Antibody changes against a DUF3303 domain-containing protein

The target is a DUF3303 domain-containing protein from Saprospirales: MPTYLIIEHFRAGKVRELYRRFDERGRMLPPGLHYLDSWINESVTTCYQLMESDSREALEEWMDHWKDLVDFEVVPVISSARAREKALGGAAKK

The starting antibody Fv, numbered sequentially along each chain, is: VH: EVKLDETGGGLVQPGRPMKLSCVASGFDSSKAWMNWVRQSPEKGLEWVAQIFTKPLSYETYYSDSVKGRFTISRDDSKSSVYLQMNNLRAEDMGIYYCTSEQIERNYWGQGTLVTVSA VL: DVVMTQTPLSLPVSLGDQASISCRSSQSVTTNNGFSWLHWYLQKPGQSPKLLIYKGSNLYSGVPDRFSGSGSGTDFTLKISRVEAEDLGVYFCSQDLDYPYTFGGGTKLEIK

Folding the sequences together gives this model.
Amino acid sequence: MPTYLIIEHFRAGKVRELYRRFDERGRMLPPGLHYLDSWINESVTTCYQLMESDSREALEEWMDHWKDLVDFEVVPVISSARAREKALGGAAKK
Amino acid sequence: EVKLDETGGGLVQPGRPMKLSCVASGFDSSKAWMNWVRQSPEKGLEWVAQIFTKPLSYETYYSDSVKGRFTISRDDSKSSVYLQMNNLRAEDMGIYYCTSEQIERNYWGQGTLVTVSA
Amino acid sequence: DVVMTQTPLSLPVSLGDQASISCRSSQSVTTNNGFSWLHWYLQKPGQSPKLLIYKGSNLYSGVPDRFSGSGSGTDFTLKISRVEAEDLGVYFCSQDLDYPYTFGGGTKLEIK
């Protein structure tokens, strides 16, 4: 299942409304989109959120729920172990 | 084929009501924020109203020129969006488009003409 | 309200020319994070507007690569590298960063 690092840049003046919407409605995850974990920088301007989905459409549906409050970057990612294997052509296994 | 099909326009006297309908096909409109946008020779393109999706409780927003007179609504089981227009004025005349608003997808209907007789 | 001002109002061209259309906004349509909520549409005669470029510089699906968008903040440009007959019509910029959503007055691209 593809994994995405979602970088959520909170829009200036919208953070209170963002947390109000979150408190009222949760993450609003559509079927097939899975939240793994997230971290927010100390100044509370950016959220780094790890998600899994087989469908880009589910990810986009979810982003649509927040697009008035958040600017998004979507970064497809793989595990460190998978990255090492890919970079070395599998030869590094012991 | 994606289609937004507006109906309900026509000739109406000032002060009278009119209701527009928009039927979506070819995509799941229940997942999209929906808007009405109108176009006139005098004012060009003018955003009118917006309605959010079910997860956002179908929240609505209106331009100042129509607040209190117009009501946007939707029926997702019919893939439909509506605009109830009350107390129509000459400045409301124009072509009314239904539009879908998604983060990387945008569709417009062909429009329905609203003429407010003088 | 964010006022969107387009120049020129009319742009006569010959087929094969480069065309350039300007859109200026009365306040920034670029967020504090550098994301521009400015879009370009083409309206051909008798048709509704169709999206060409979204968020300043991204080509919408099916739009030829002779179209490009650039700019940031309050000053944006649409360019057509070689005008074809199918490109004729009225071009609009729009912003959807702040309510009310607003549109430019249009630029008519027409044959000399």

Structures and outcomes alike are computed rather than measured, with each change judged by how its predicted interface rates.

What happens with heavy P55G, in CDR-H2? The mutant scores far below the parent, which is the starting design. Heavy Pro55 rests against target Met28 and His65, while its backbone hydrogen-bonds to target Arg25. With glycine, the antibody cannot be placed reliably on the target. Losing the ring probably removes both a nonpolar contact and a restraint on the loop's shape.

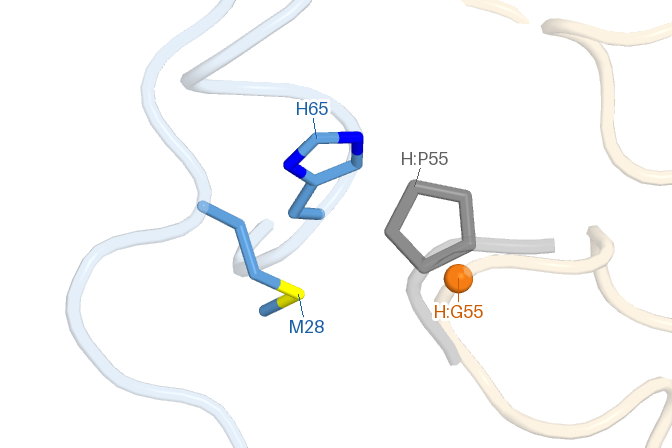
Heavy P55G is shown with target Met28 and His65, with the old side chain gray, the new one orange and target residues blue. Throughout, dashed lines are the polar contacts of just the one model drawn; a bond that most other predictions lack is treated as absent in the text.

How does light T31V, in CDR-L1, fare? The modelled interface deteriorates. Light Thr31 touches target Arg11 and Asp71 and hydrogen-bonds to the latter. Valine, similar in size but without a hydroxyl, keeps only the Arg11 contact. Light Asn32 and Asn33 also lose hydrogen bonds to the target backbone at Ala12 and Phe10, respectively. New contacts from light Trp37 and Lys55 to target Asp71 apparently do not compensate.

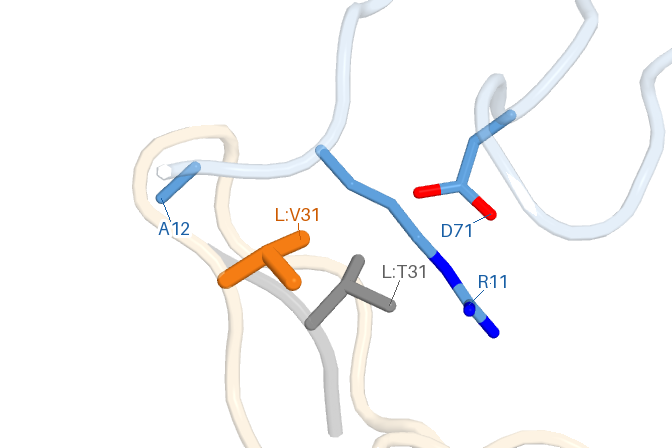
Light T31V is shown with target Arg11, Ala12 and Asp71.

What does a polar side chain do in heavy P55N? This mutant falls far below the parent. Its placement is too uncertain to reveal new contacts, but asparagine is plausibly a poor substitute for a rigid, nonpolar ring beside target Met28 and His65.

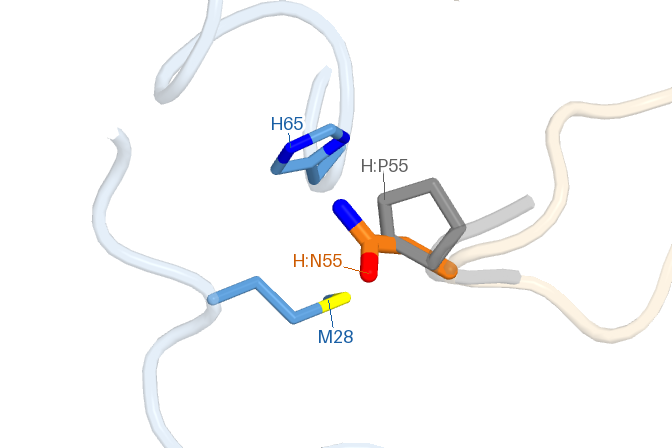
Heavy P55N is shown with target Met28 and His65.

What follows from heavy W33I, in CDR-H1? The modelled interface deteriorates sharply. Heavy Trp33 lies against Lys67 and Asp68 on a target helix, whereas the mutant has no dependable binding arrangement. Isoleucine is hydrophobic too, so the broad, flat face of tryptophan may be what matters.

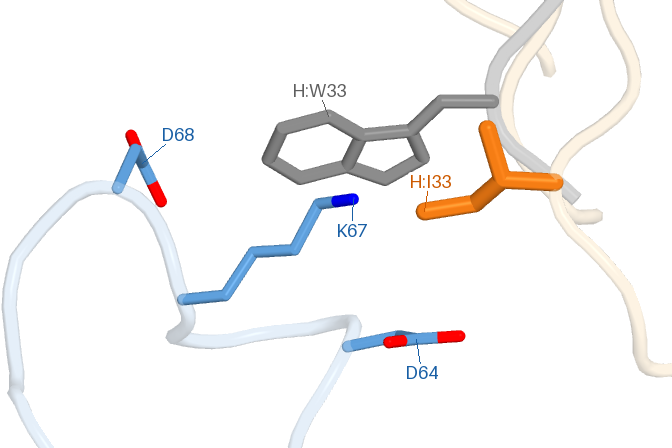
Heavy W33I is shown with target Asp64, Lys67 and Asp68.

What is the effect of a negative charge in CDR-L1, with light N33D? The mutant scores far below the parent. Light Asn33 hydrogen-bonds to target Asp71 and to the backbone of target His9 and Phe10. Aspartate lacks the amide's hydrogen-bond donor and would bring like charge next to Asp71. That explanation is an inference, since the mutant yields no trustworthy complex.

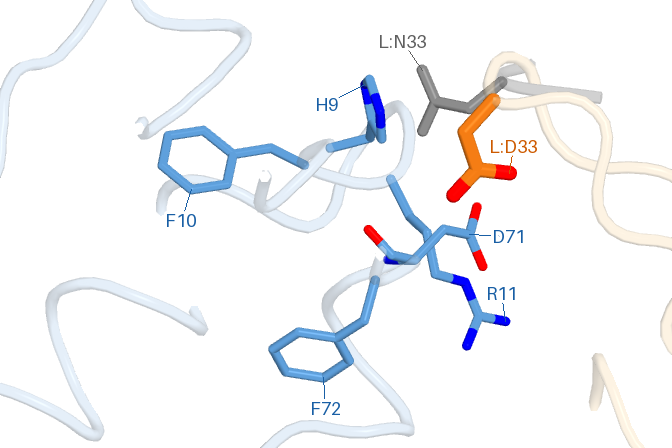
Light N33D is laid onto the parent's pose, with target His9, Phe10, Arg11, Asp71 and Phe72.

How do heavy Q102R and light Y60F fare together? The modelled interface improves, and the double mutant becomes the parent. In CDR-H3, heavy Gln102 only grazes target Asp64 and Lys67. Arginine lies against Asp64 and forms salt bridges with it and with target Glu57, although heavy Ile103 loses contact with target Glu60. Light position 60, in the framework, has no consistent target contact before or after. Positive charge facing an acidic helix is the likelier explanation, but this mutant alone cannot separate the changes.

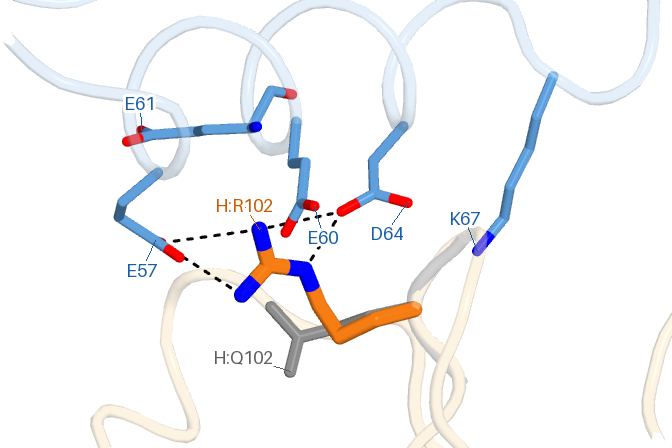
Heavy Q102R is shown with target Glu57, Glu60, Glu61, Asp64 and Lys67.

What does the framework change light W37R do? It scores above the parent and is carried forward. Light Trp37 touches target Arg11 and hydrogen-bonds to target Asp71. Arginine forms a salt bridge with Asp71 and hydrogen-bonds to the target backbone at Lys67 and Val70. Target Arg11 also gains a salt bridge with light Asp98 and a hydrogen bond with the backbone of light Leu97, while heavy Ile103 regains target Glu60. These gains seem to outweigh placing a positive charge near Arg11.

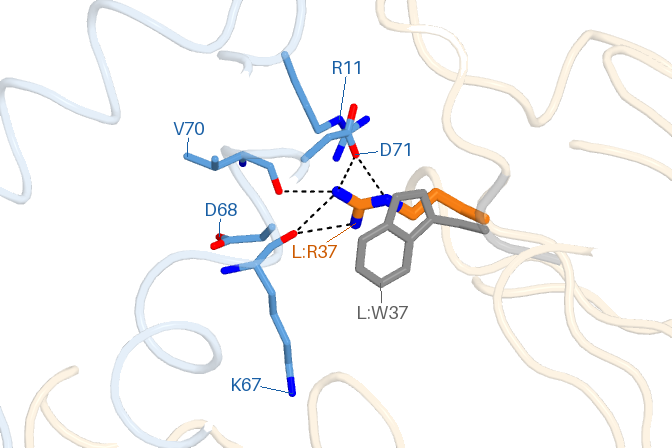
Light W37R is shown with target Arg11, Lys67, Asp68, Val70 and Asp71.

How does CDR-H2 respond to heavy L56T? The modelled interface deteriorates greatly. Heavy Leu56 nestles against target Arg21, Met28 and His65, and the shorter threonine no longer reaches Arg21. Farther away, heavy Glu104 loses its salt bridge with target Arg56 and light Thr31 lets go of target Asp71, though light Arg37 gains contact with target Arg11. Leucine's nonpolar reach may help seat the whole antibody.

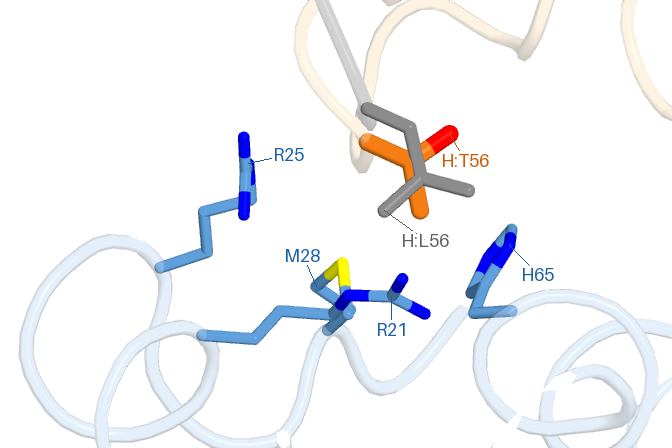
Heavy L56T is shown with target Arg21, Arg25, Met28 and His65.

What happens when heavy R102Q restores the original glutamine? The mutant scores below the parent. The salt bridges to target Glu57 and Asp64 give way to a glancing contact with Asp64 and Lys67, and heavy Arg105 loses its own bridge to Glu57. Because light Phe60 stays in place, this comparison shows that heavy Arg102 helps the prediction in its own right. The parent keeps it.

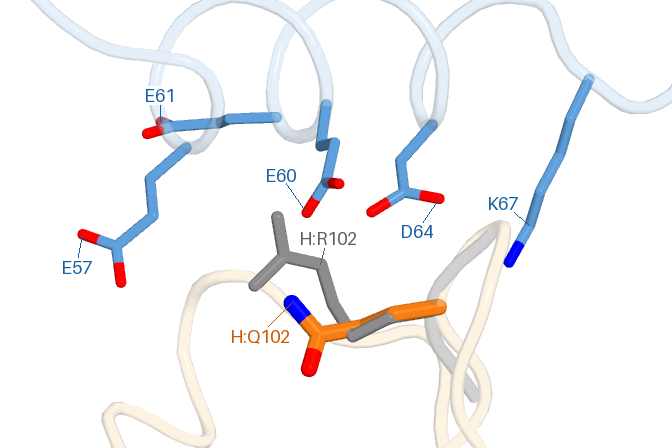
Heavy R102Q is shown with target Glu57, Glu60, Glu61, Asp64 and Lys67.

What comes of pairing heavy I103Y with light R37Y? The pair scores far below the parent. In CDR-H3, heavy Ile103 fits against target Glu60, Met63, Asp64, Lys67 and Phe72. Tyrosine keeps the backbone hydrogen bond to Asp64 but rests only on Glu60 and Met63, and heavy Glu104 loses its bridge to target Arg56. Light Tyr37 hydrogen-bonds to target Arg11 and Asp71, giving up arginine's salt bridge and its bonds to the target backbone. Either change, or both, could be responsible.

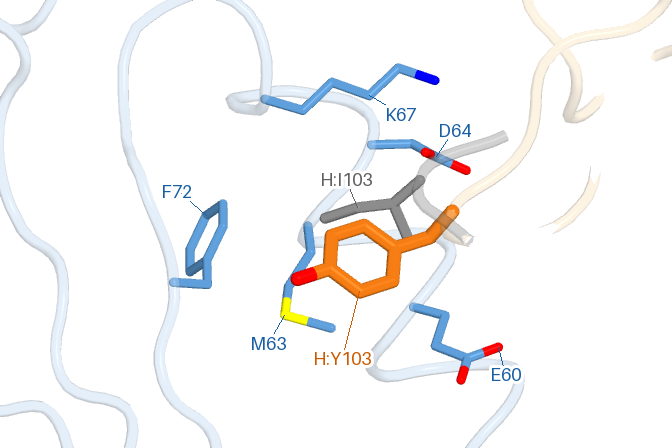
Heavy I103Y is shown with target Glu60, Met63, Asp64, Lys67 and Phe72.

How does light L97I, in CDR-L3, compare? It scores about level with the parent and is not kept. Isoleucine loses leucine's close fit against target Arg11, and the bridge from heavy Glu104 to target Arg56 disappears. The hydrogen bond to Arg11 survives, and since it comes from the light chain backbone, it may depend little on side-chain branching.

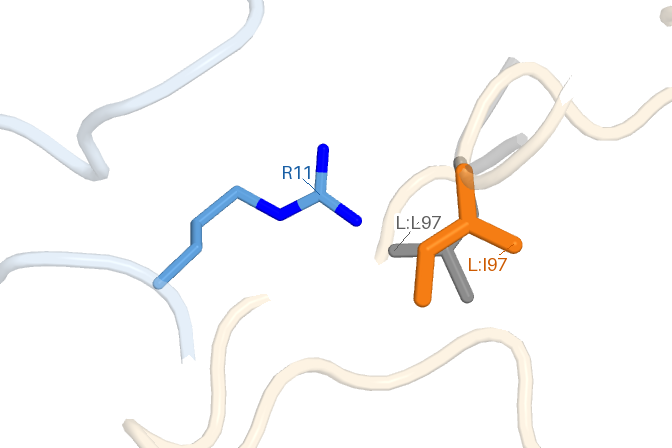
Light L97I is shown with target Arg11.

What does an aromatic ring do in heavy L56F? The modelled interface deteriorates severely. Leucine contacts target Arg21, Met28 and His65, but phenylalanine leaves the antibody's position unresolved. Taken with the threonine mutant, this suggests that the site favors leucine's size and shape as well as its nonpolar character.

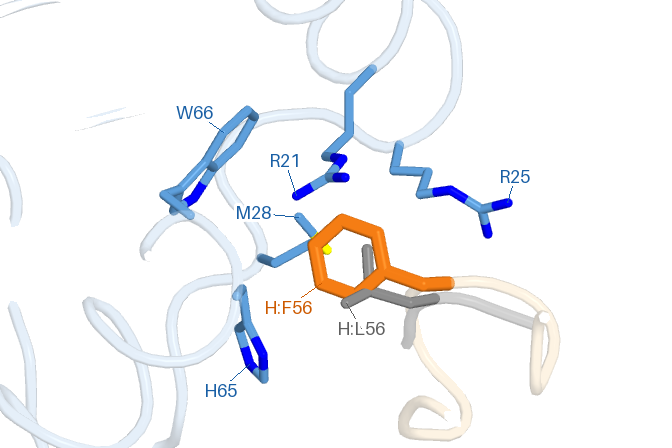
Heavy L56F is laid onto the parent's pose, with target Arg21, Arg25, Met28, His65 and Trp66.

What results from heavy P55D together with light F35Y? This mutant comes in below the parent. Heavy Asp55 keeps the backbone bond to target Arg25 and the contact with target His65, to which it now hydrogen-bonds, but loses target Met28. In CDR-L1, light Tyr35 still meets target His9 and Asp71 but no longer Glu73. The cost cannot be assigned to either change, though it fits a preference for proline at heavy position 55.

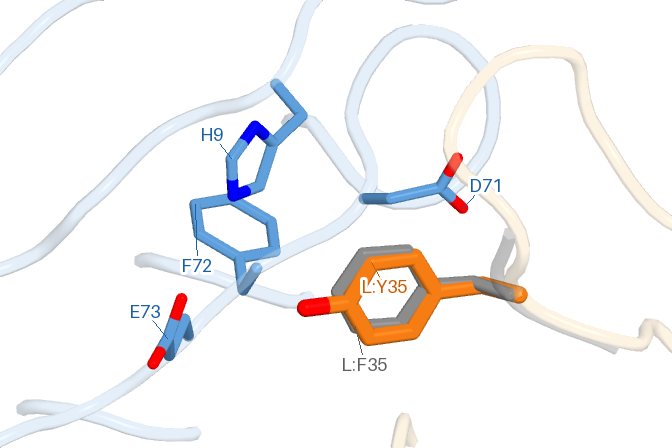
Light F35Y is shown with target His9, Asp71, Phe72 and Glu73.

What happens in CDR-H3 with heavy E104Y? The modelled interface improves, making this mutant the parent. Heavy Glu104 forms a salt bridge with target Arg56 but also sits near the like charge of target Glu60. Tyrosine gives up the bridge and lies against target Glu60 and Met63. Relief from repulsion and added surface contact probably outweigh the lost charge pair.

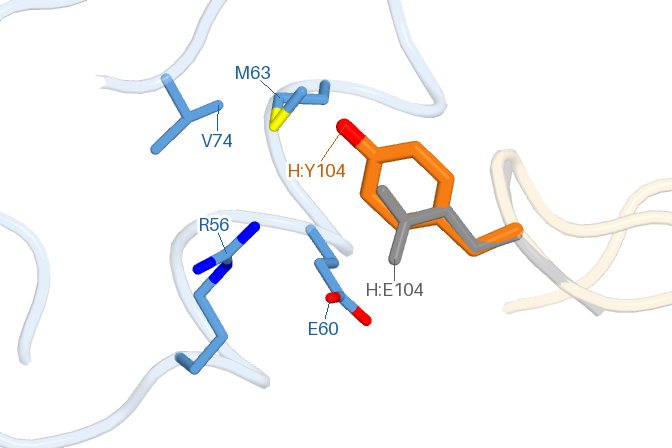
Heavy E104Y is shown with target Arg56, Glu60, Met63 and Val74.

How does heavy P55A fare alongside heavy I103Y? The mutant lands far below the parent. Heavy Ala55 keeps the backbone bond to target Arg25 but loses target Met28 and His65. Heavy Tyr103 reaches target Glu60 while giving up the close fit against target Asp64, Lys67 and Phe72. Heavy Tyr104 also loses target Met63, though heavy Glu101 gains a salt bridge with target Lys67. Tyrosine at 103 appears only in double mutants, so its own cost remains uncertain.

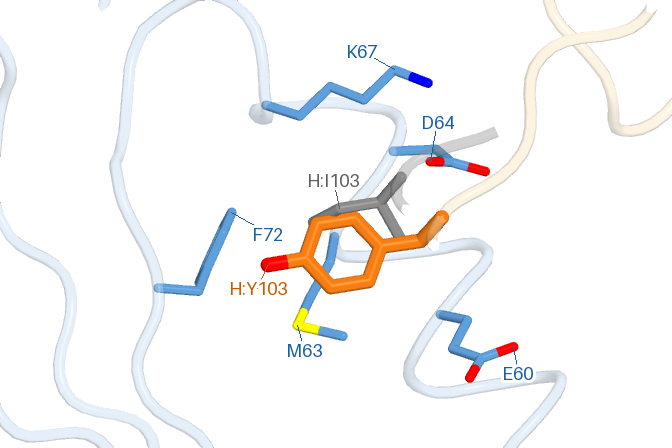
Heavy I103Y is shown with target Glu60, Met63, Asp64, Lys67 and Phe72.

The best design carries heavy Q102R and E104Y with light W37R and Y60F. It scores far above the start, and its interface is predicted with confidence.

Its sequence is: VH: EVKLDETGGGLVQPGRPMKLSCVASGFDSSKAWMNWVRQSPEKGLEWVAQIFTKPLSYETYYSDSVKGRFTISRDDSKSSVYLQMNNLRAEDMGIYYCTSERIYRNYWGQGTLVTVSA VL: DVVMTQTPLSLPVSLGDQASISCRSSQSVTTNNGFSRLHWYLQKPGQSPKLLIYKGSNLFSGVPDRFSGSGSGTDFTLKISRVEAEDLGVYFCSQDLDYPYTFGGGTKLEIK

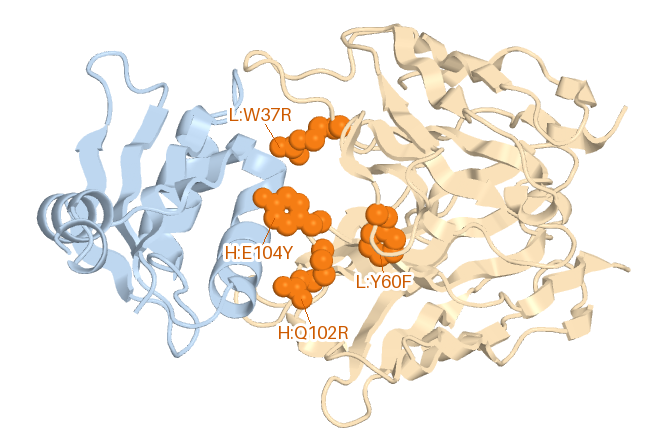
The whole final complex is shown with the target pale blue, the binder pale orange and side chains that differ from the start as orange spheres.

Along the target's acidic helix, the predictions favor arginine at heavy 102, facing target Glu57 and Asp64, and a neutral tyrosine at heavy 104, over target Glu60 and Met63. They also favor keeping heavy Trp33 against target Lys67 and Asp68 and, less certainly, the branched heavy Ile103 reaching target Phe72. Around target Met28, the preferred pair is rigid heavy Pro55 and medium-sized, nonpolar heavy Leu56.

Around target Asp71 and the nearby backbone, the predictions favor hydrogen-bond donors: light Thr31, Asn33 and the positively charged Arg37. Light Phe60 has no demonstrated role. The changes to avoid, by these predictions, are those that put negative charge beside target Asp71 or Glu60, remove the light chain's donors, shrink heavy Trp33, or reshape heavy Pro55 and Leu56.